# Designing a minibinder for a KTSC domain-containing protein

The target is a KTSC domain-containing protein from Amycolatopsis azurea.

Target sequence: GDQRSPQARCPDNRGKLTPSESSPVNRQSVTSTNIASIGYDPQTRTLEIEFHNGRVYQYSGVSEATATALLNAASHGQHFNLYVKDRYTTRRIA

Starting binder: GALKLFNMNLFVGDEPPRKASSAYFKKGMTTATYEAEVDEDGEVEADVYPPDNLTDEQKAKLKSVTVDTTVTVKDGKATATAKITDPKGELLN

A model of the two together, with the target as the first chain:
């Protein structure tokens, strides 16, 4: 008998499930007194920022270079204020 | 003089955080009141946080400090009060 069945990812539930929440943007925790986590999706050019109060915002049209600079900044909060805040279309998602 | 030790973000409704008006924390104070104008009666939340550029010694002192923030909104004006509990009074050097 064979026990291994490799194909478990097929269209299970695609047709009838309502996704309650699913973020294609993987966020990583950062060390900041203001920002809890930051993520970036280069395909959609979407920067996603979670603040410590739990609110999450998406910023549209952000270049990979800009997102990388924010992720590598010595102060994420200061870098956000200088280069990201008020410069991109923004939407709250949480 | 007055010192700015903590920063404040205001979150109005679903808007991204906006800067509050200047907030002051005098040396030796355990309570500071921050006022900000808002243009509607929507949800308002204040988040008070220290700057990132603190020394390692200052960061260690913050571990004994708590900040409790309340917000009152009336007639298009938000008043946020931050109570800072620092029992040893050593937050500022």
């Amino acid at each position: 008998g064979d026990q291994r069945s490799p194909q478990a990812r097929c269209p299970d539930n695609r047709g009838k499930l309502t996704p309650s929440e699913s973020s294609p943007v993987n966020r990583q925790s950062v060390t900041s007194t203001n920002i809890a986590s930051i993520g970036y999706d280069p395909q959609t050019r979407t920067l996603e920022i979670e603040f410590h109060n739990g609110r999450v915002y998406q910023y549209s049209g952000v270049s990979e270079a800009t997102a990388t600079a924010l992720l590598n900044a010595a102060s994420h909060g200061q870098h956000f204020n200088l280069y990201v805040k008020d410069r991109y279309t923004t939407r709250r998602i949480a | 003089g007055a010192l700015k030790l903590f920063n404040m973000n205001l979150f109005v409704g679903d808007e991204p955080p906006r800067k509050a008006s200047s907030a002051y924390f005098k040396k030796g104070m355990t309570t500071a009141t921050y006022e900000a104008e808002v243009d509607e009666d929507g949800e308002v939340e204040a988040d008070v946080y220290p700057p990132d550029n603190l020394t390692d010694e200052q960061k260690a002192k913050l571990k004994s400090v708590t900040v409790d923030t309340t917000v009152t909104v009336k007639d298009g004006k938000a008043t946020a009060t931050a109570k800072i509990t620092d029992p040893k009074g050593e937050l500022l050097n």

Nothing was measured in a lab: every structure and effect here is a computed prediction.

1. Binder loop residue Gly13 hydrogen-bonds through its backbone to target Arg55, and Glu43, also in a loop, forms a salt bridge with that arginine. How would you characterise the effect of Gly13Tyr + Glu43Trp on binding?

Result: Strongly unfavourable in the prediction, with no reliable placement of the binder. Lost charge pairing or a crowded loop could be responsible.

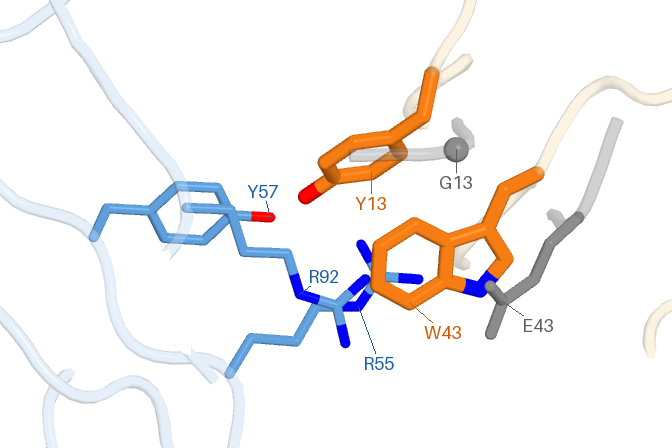
Gly13Tyr + Glu43Trp near target Arg55, Tyr57 and Arg92, with old side chains gray, new ones orange and target residues blue. These views use one predicted model apiece and draw its polar contacts as dashes; some don't hold up in repeat predictions, and the text doesn't count them.

2. Phe11, in the binder's first strand, nestles against target Phe51, Asn53, Arg55 and Tyr57, while Gly13 bonds to Arg55. How does Phe11His + Gly13Ala affect recognition of the target?

Result: Predicted recognition suffers greatly, and no convincing complex forms. Histidine may be too polar for this aromatic patch, or the loop may need glycine's flexibility.

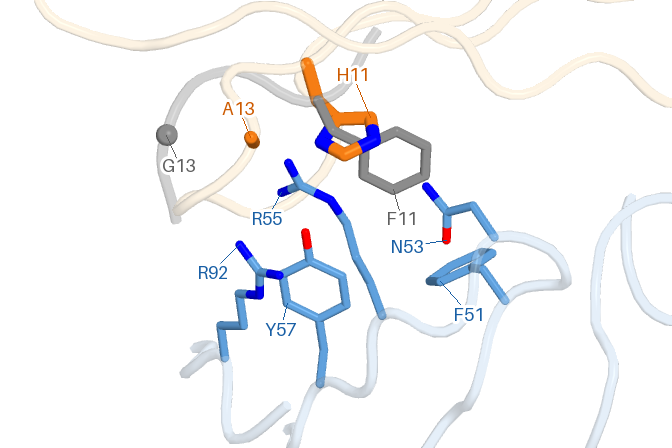
Phe11His + Gly13Ala beside target Phe51, Asn53, Arg55 and Tyr57.

3. Binder Glu43 pairs with target Arg55, and Tyr49, in the fourth strand, rests on target Thr33 and Asn34. Does Glu43Trp + Tyr49Leu weaken or strengthen the grip?

Result: It greatly weakens the modelled grip, leaving the binder's position uncertain. Glu43Trp also appeared in variant 1, which casts suspicion on it, but losing the tyrosine ring may matter too.

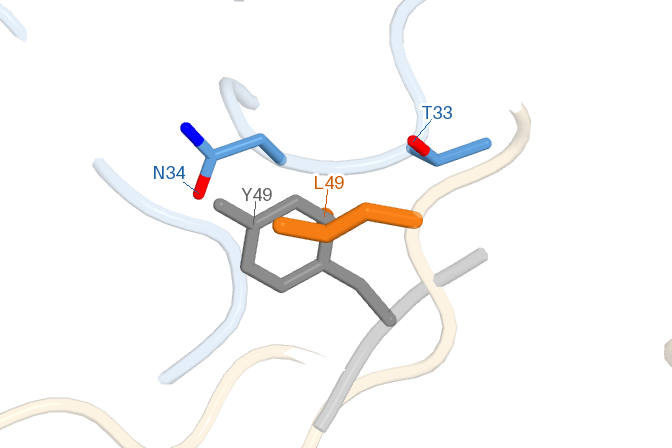
Tyr49Leu beside target Thr33 and Asn34.

4. Binder loop residue Asp14 lies against target Arg92 in a salt bridge. What consequence does Asp14Glu have for binding?

Result: Predicted binding becomes much weaker, with no dependable pose. Since the charge is preserved, the loop probably depends on aspartate's shorter reach or its backbone preferences.

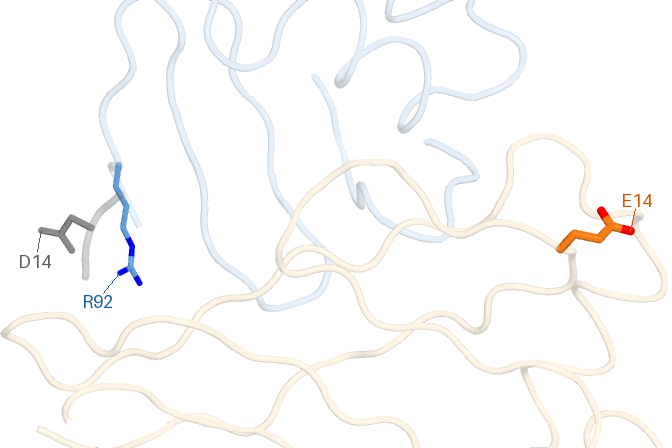
Asp14Glu beside target Arg92.

5. Ala32, in the binder's third strand, has no lasting contact with the target. Characterise the effect of Ala32Ile.

Result: Favourable, as predicted binding improves, and this becomes the best design so far. Ile32 makes no lasting contact either, so the interface offers no explanation. A β-branched side chain suits a strand and may steady the binder's fold.

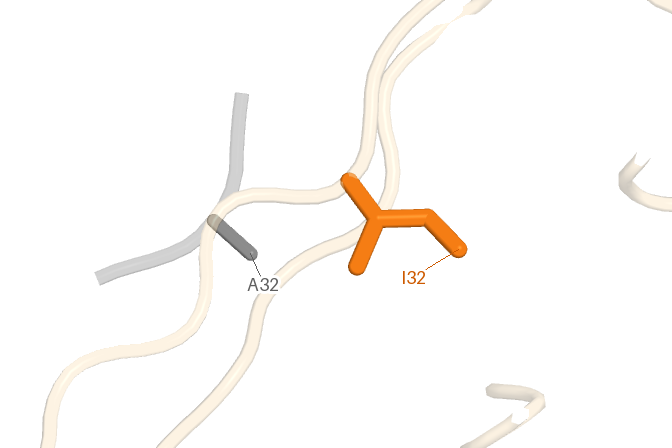
Ala32Ile, with no target residue close enough to draw.

6. Binder Asp14 pairs with target Arg92, while Arg18, in the second strand, only grazes target Lys85 and Asp86. What does Asp14Ser + Arg18Ile do to recognition?

Result: Computed recognition suffers badly. Ser14 still touches Arg92, and binder Gly13 gains a backbone hydrogen bond to it, but the salt bridge is gone and Ile18 has no steady contact. Together with variant 4, this suggests that position 14 needs both charge and a short side chain, although Arg18Ile may contribute.

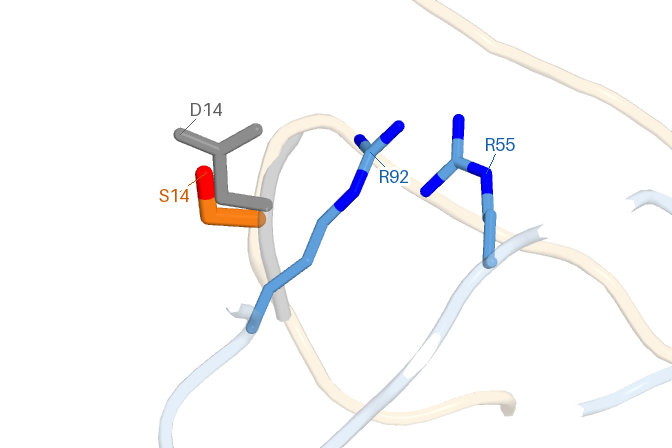
Asp14Ser near target Arg55 and Arg92.

7. Binder Lys19, in the second strand, brushes target Lys85 and Asp86, while Tyr34, in the third, has no steady target contact. Does Lys19Gln + Tyr34Leu loosen or tighten the grip?

Result: It tightens the predicted grip, and both replacements join Ile32 in the best design so far. Gln19 lightly touches target Asn81 and Lys85, Leu34 makes no steady contact, and Gly13 gains a backbone hydrogen bond to target Arg92. Removing a positive charge near Lys85 may help, but neither replacement can be credited alone.

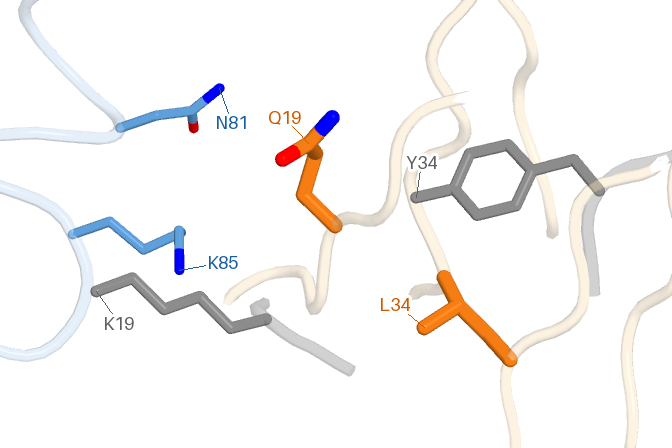
Lys19Gln + Tyr34Leu, with target Asn81 and Lys85.

8. Binder Phe11 sits among target Phe51, Asn53, Arg55 and Tyr57. What follows for binding from Phe11Asn?

Result: Binding is expected to become much weaker. The binder adopts a different pose, in which Asn11 holds no steady target contact. A small polar amide probably cannot replace a broad nonpolar ring against these aromatic neighbours.

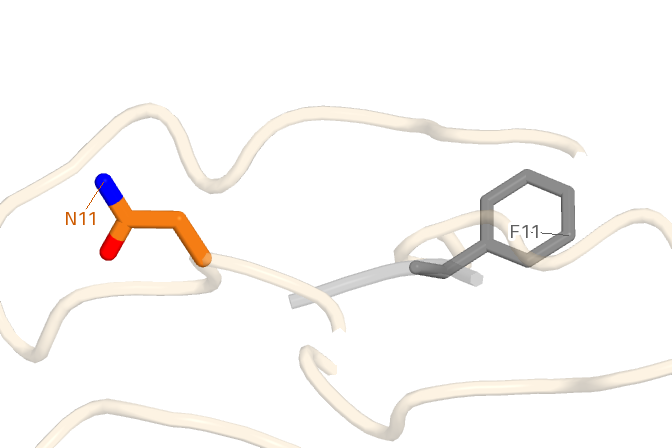
Phe11Asn, with no target residue close enough to draw.

9. Binder Gln19 skims target Asn81 and Lys85. Glu45, in the fourth strand, touches and hydrogen-bonds to target Asn53 and forms a salt bridge with Arg55. Characterise the effect of Gln19Leu + Glu45Asp.

Result: Neutral, with predicted binding about the same, so neither replacement is kept. Leu19 settles against Asn81, and binder Asp52 gains a hydrogen bond to the backbone of target His76. Asp45 loses Asn53 but keeps the salt bridge. The charge may be what matters most here, or gains and losses may cancel.

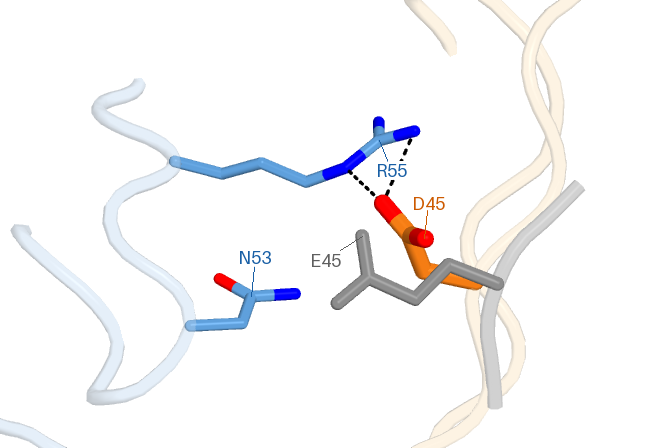
Glu45Asp beside target Asn53 and Arg55.

10. Binder loop residues Ala23 and Glu90 both lack steady target contacts. How does Ala23Pro + Glu90Lys affect recognition?

Result: Predicted recognition improves, and the pair enters the best design so far. Neither new residue makes steady contact, but binder Gln19 now rests against target Asn81, Tyr49 hydrogen-bonds to Asn81, and Asp47 hydrogen-bonds to target Asn53. The effect seems indirect, perhaps through a stiffer loop or altered charge within the binder.

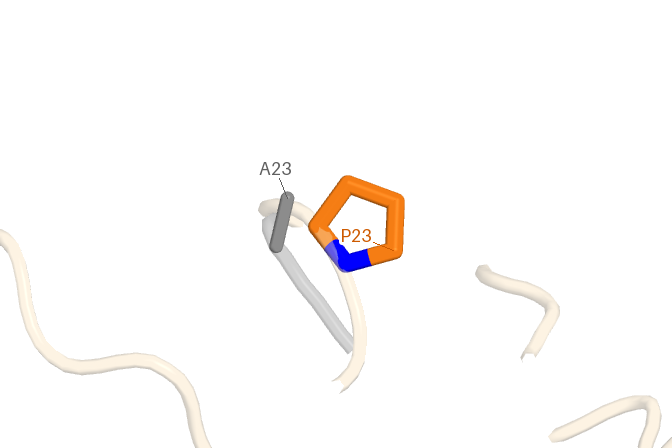
Ala23Pro, with no target residue close enough to draw.

11. Binder Tyr49 now lies across target Thr33 and Asn34 and hydrogen-bonds to Asn81. Does Tyr49Asn weaken or strengthen the grip?

Result: It sharply weakens the modelled grip. Asn49 touches Thr33 and hydrogen-bonds to Asn34, but loses Asn81. The pose shifts, parting binder Gln19 from target Asn81 and Lys85 and breaking Asp47's bond to target Asn53. Tyrosine's long ring and terminal hydroxyl probably span this site in a way that neither asparagine nor the earlier leucine can.

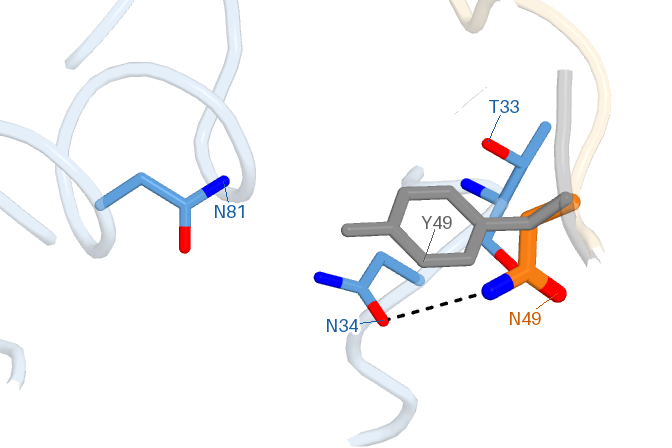
Tyr49Asn near target Thr33, Asn34 and Asn81.

12. Binder loop residue Pro17 leans on target Phe51 and Tyr57, and Gln19 on target Asn81 and Lys85. What consequence does Pro17Asp + Gln19Glu have?

Result: Predicted binding becomes far weaker, without a credible docked structure. Aspartate would bring a charge against aromatic rings and remove proline's rigidity. That is a plausible cause, though Gln19Glu cannot be excluded.

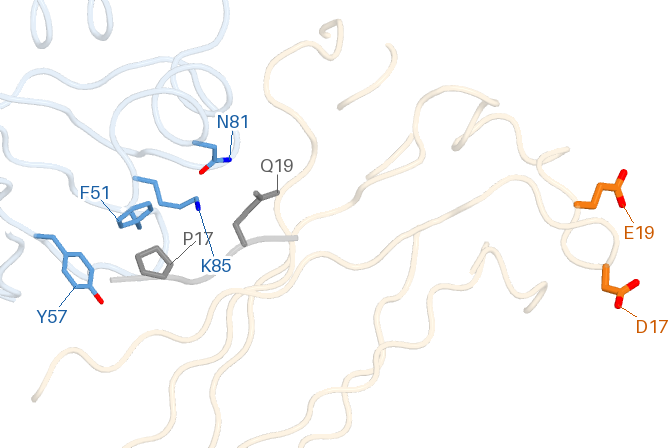
Pro17Asp + Gln19Glu near target Phe51, Tyr57, Asn81 and Lys85.

13. Binder Glu45 hydrogen-bonds to target Asn53 and pairs with Arg55. Characterise the effect of Glu45His.

Result: Strongly unfavourable for computed binding. His45 still touches Asn53 but forms neither bond. As the pose shifts, binder Gln19 loses target Lys85 and Tyr49 loses its bond to Asn81. Since aspartate was tolerated in variant 9, the missing negative charge is the likely cause.

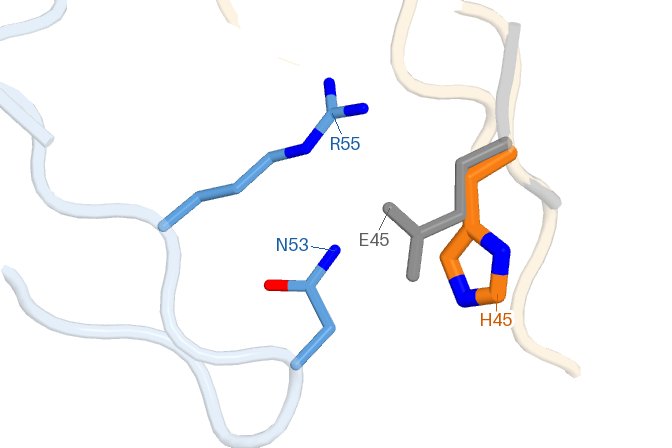
Glu45His beside target Asn53 and Arg55.

14. Asn9, in the binder's first strand, hydrogen-bonds to target Asn34. What does Asn9Asp do to recognition?

Result: Predicted recognition suffers severely. Asp9 only grazes Asn34, and the binder shifts, breaking the hydrogen bonds from Tyr49 to target Asn81 and from Asp52 to the backbone of target Gly77. Aspartate has a similar shape but cannot donate a side-chain hydrogen bond, so the neutral amide appears important.

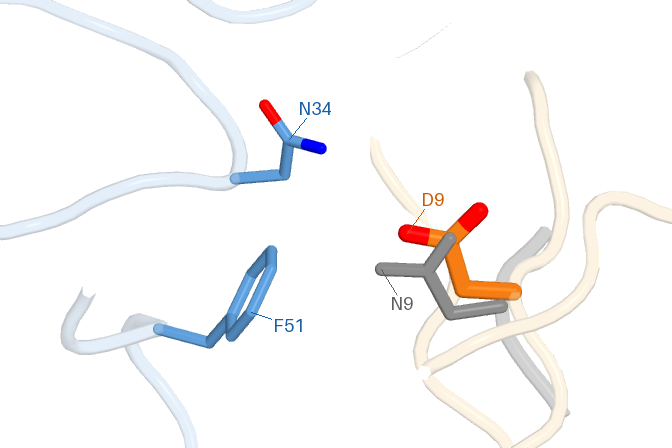
Asn9Asp near target Asn34 and Phe51.

15. Binder Pro17 contacts target Phe51 and Tyr57, while Glu45 engages target Asn53 and Arg55. Does Pro17Leu + Glu45Gln loosen or tighten the grip?

Result: The expected grip loosens greatly, and the binder cannot be placed with confidence. Glutamine removes the charge, consistent with variant 13. Leucine stays nonpolar but lacks proline's backbone constraint, so either replacement could be responsible.

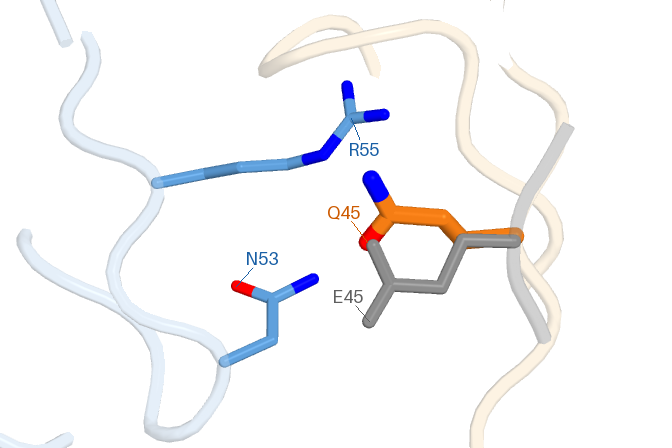
Glu45Gln beside target Asn53 and Arg55.

16. Binder Phe11 contacts target Phe51, Asn53, Arg55 and Tyr57, and Glu43 now forms salt bridges with both Arg55 and Arg92. What consequence does Phe11Ala + Glu43Phe have?

Result: Predicted binding becomes much weaker, with no trustworthy pose. The pair removes an aromatic contact and a charge partner together, so their effects cannot be separated.

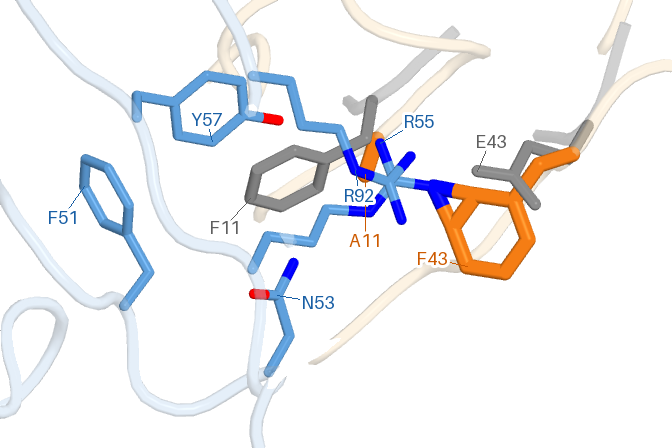
Phe11Ala + Glu43Phe near target Phe51, Asn53, Arg55, Tyr57 and Arg92.

The best design overall is variant 10, carrying Lys19Gln + Ala23Pro + Ala32Ile + Tyr34Leu + Glu90Lys. It has a confidently modelled interface and is predicted to bind far better than the starting binder.

Final binder: GALKLFNMNLFVGDEPPRQASSPYFKKGMTTITLEAEVDEDGEVEADVYPPDNLTDEQKAKLKSVTVDTTVTVKDGKATATAKITDPKGKLLN

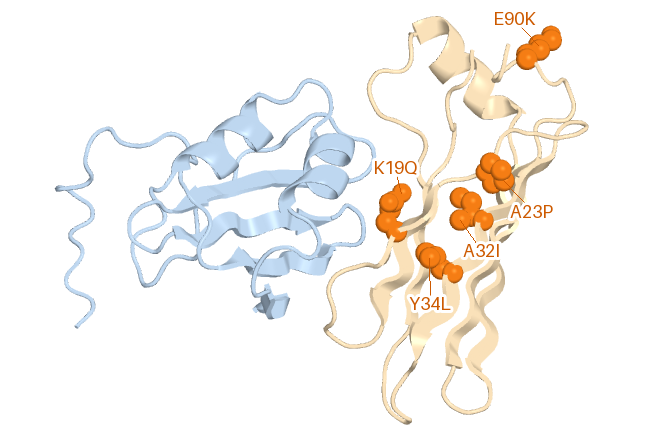
The final complex, with the target pale blue, the binder pale orange and side chains that differ from the start as orange spheres.

Against this target, the predictions favour an aromatic, nonpolar side chain at binder position 11, facing target Phe51 and Tyr57. They also favour acids facing target Arg55 and Arg92: aspartate specifically at 14, glutamate or possibly aspartate at 45, and probably glutamate at 43. Binder Asn9 supplies an amide for target Asn34, and Tyr49 reaches from target Thr33 and Asn34 to Asn81. Gly13 and Pro17 look worth keeping, though neither was changed alone. Binder Glu15, Pro16, Pro50 and Asp52 also make contacts throughout the retained designs but were never varied.

The predictions argue against shrinking the aromatic residues, removing those acids, lengthening Asp14 or charging position 9. The room for improvement lay at the edge of the interface, where position 19 accepted uncharged glutamine or leucine, and at positions away from the target that may support the binder's fold.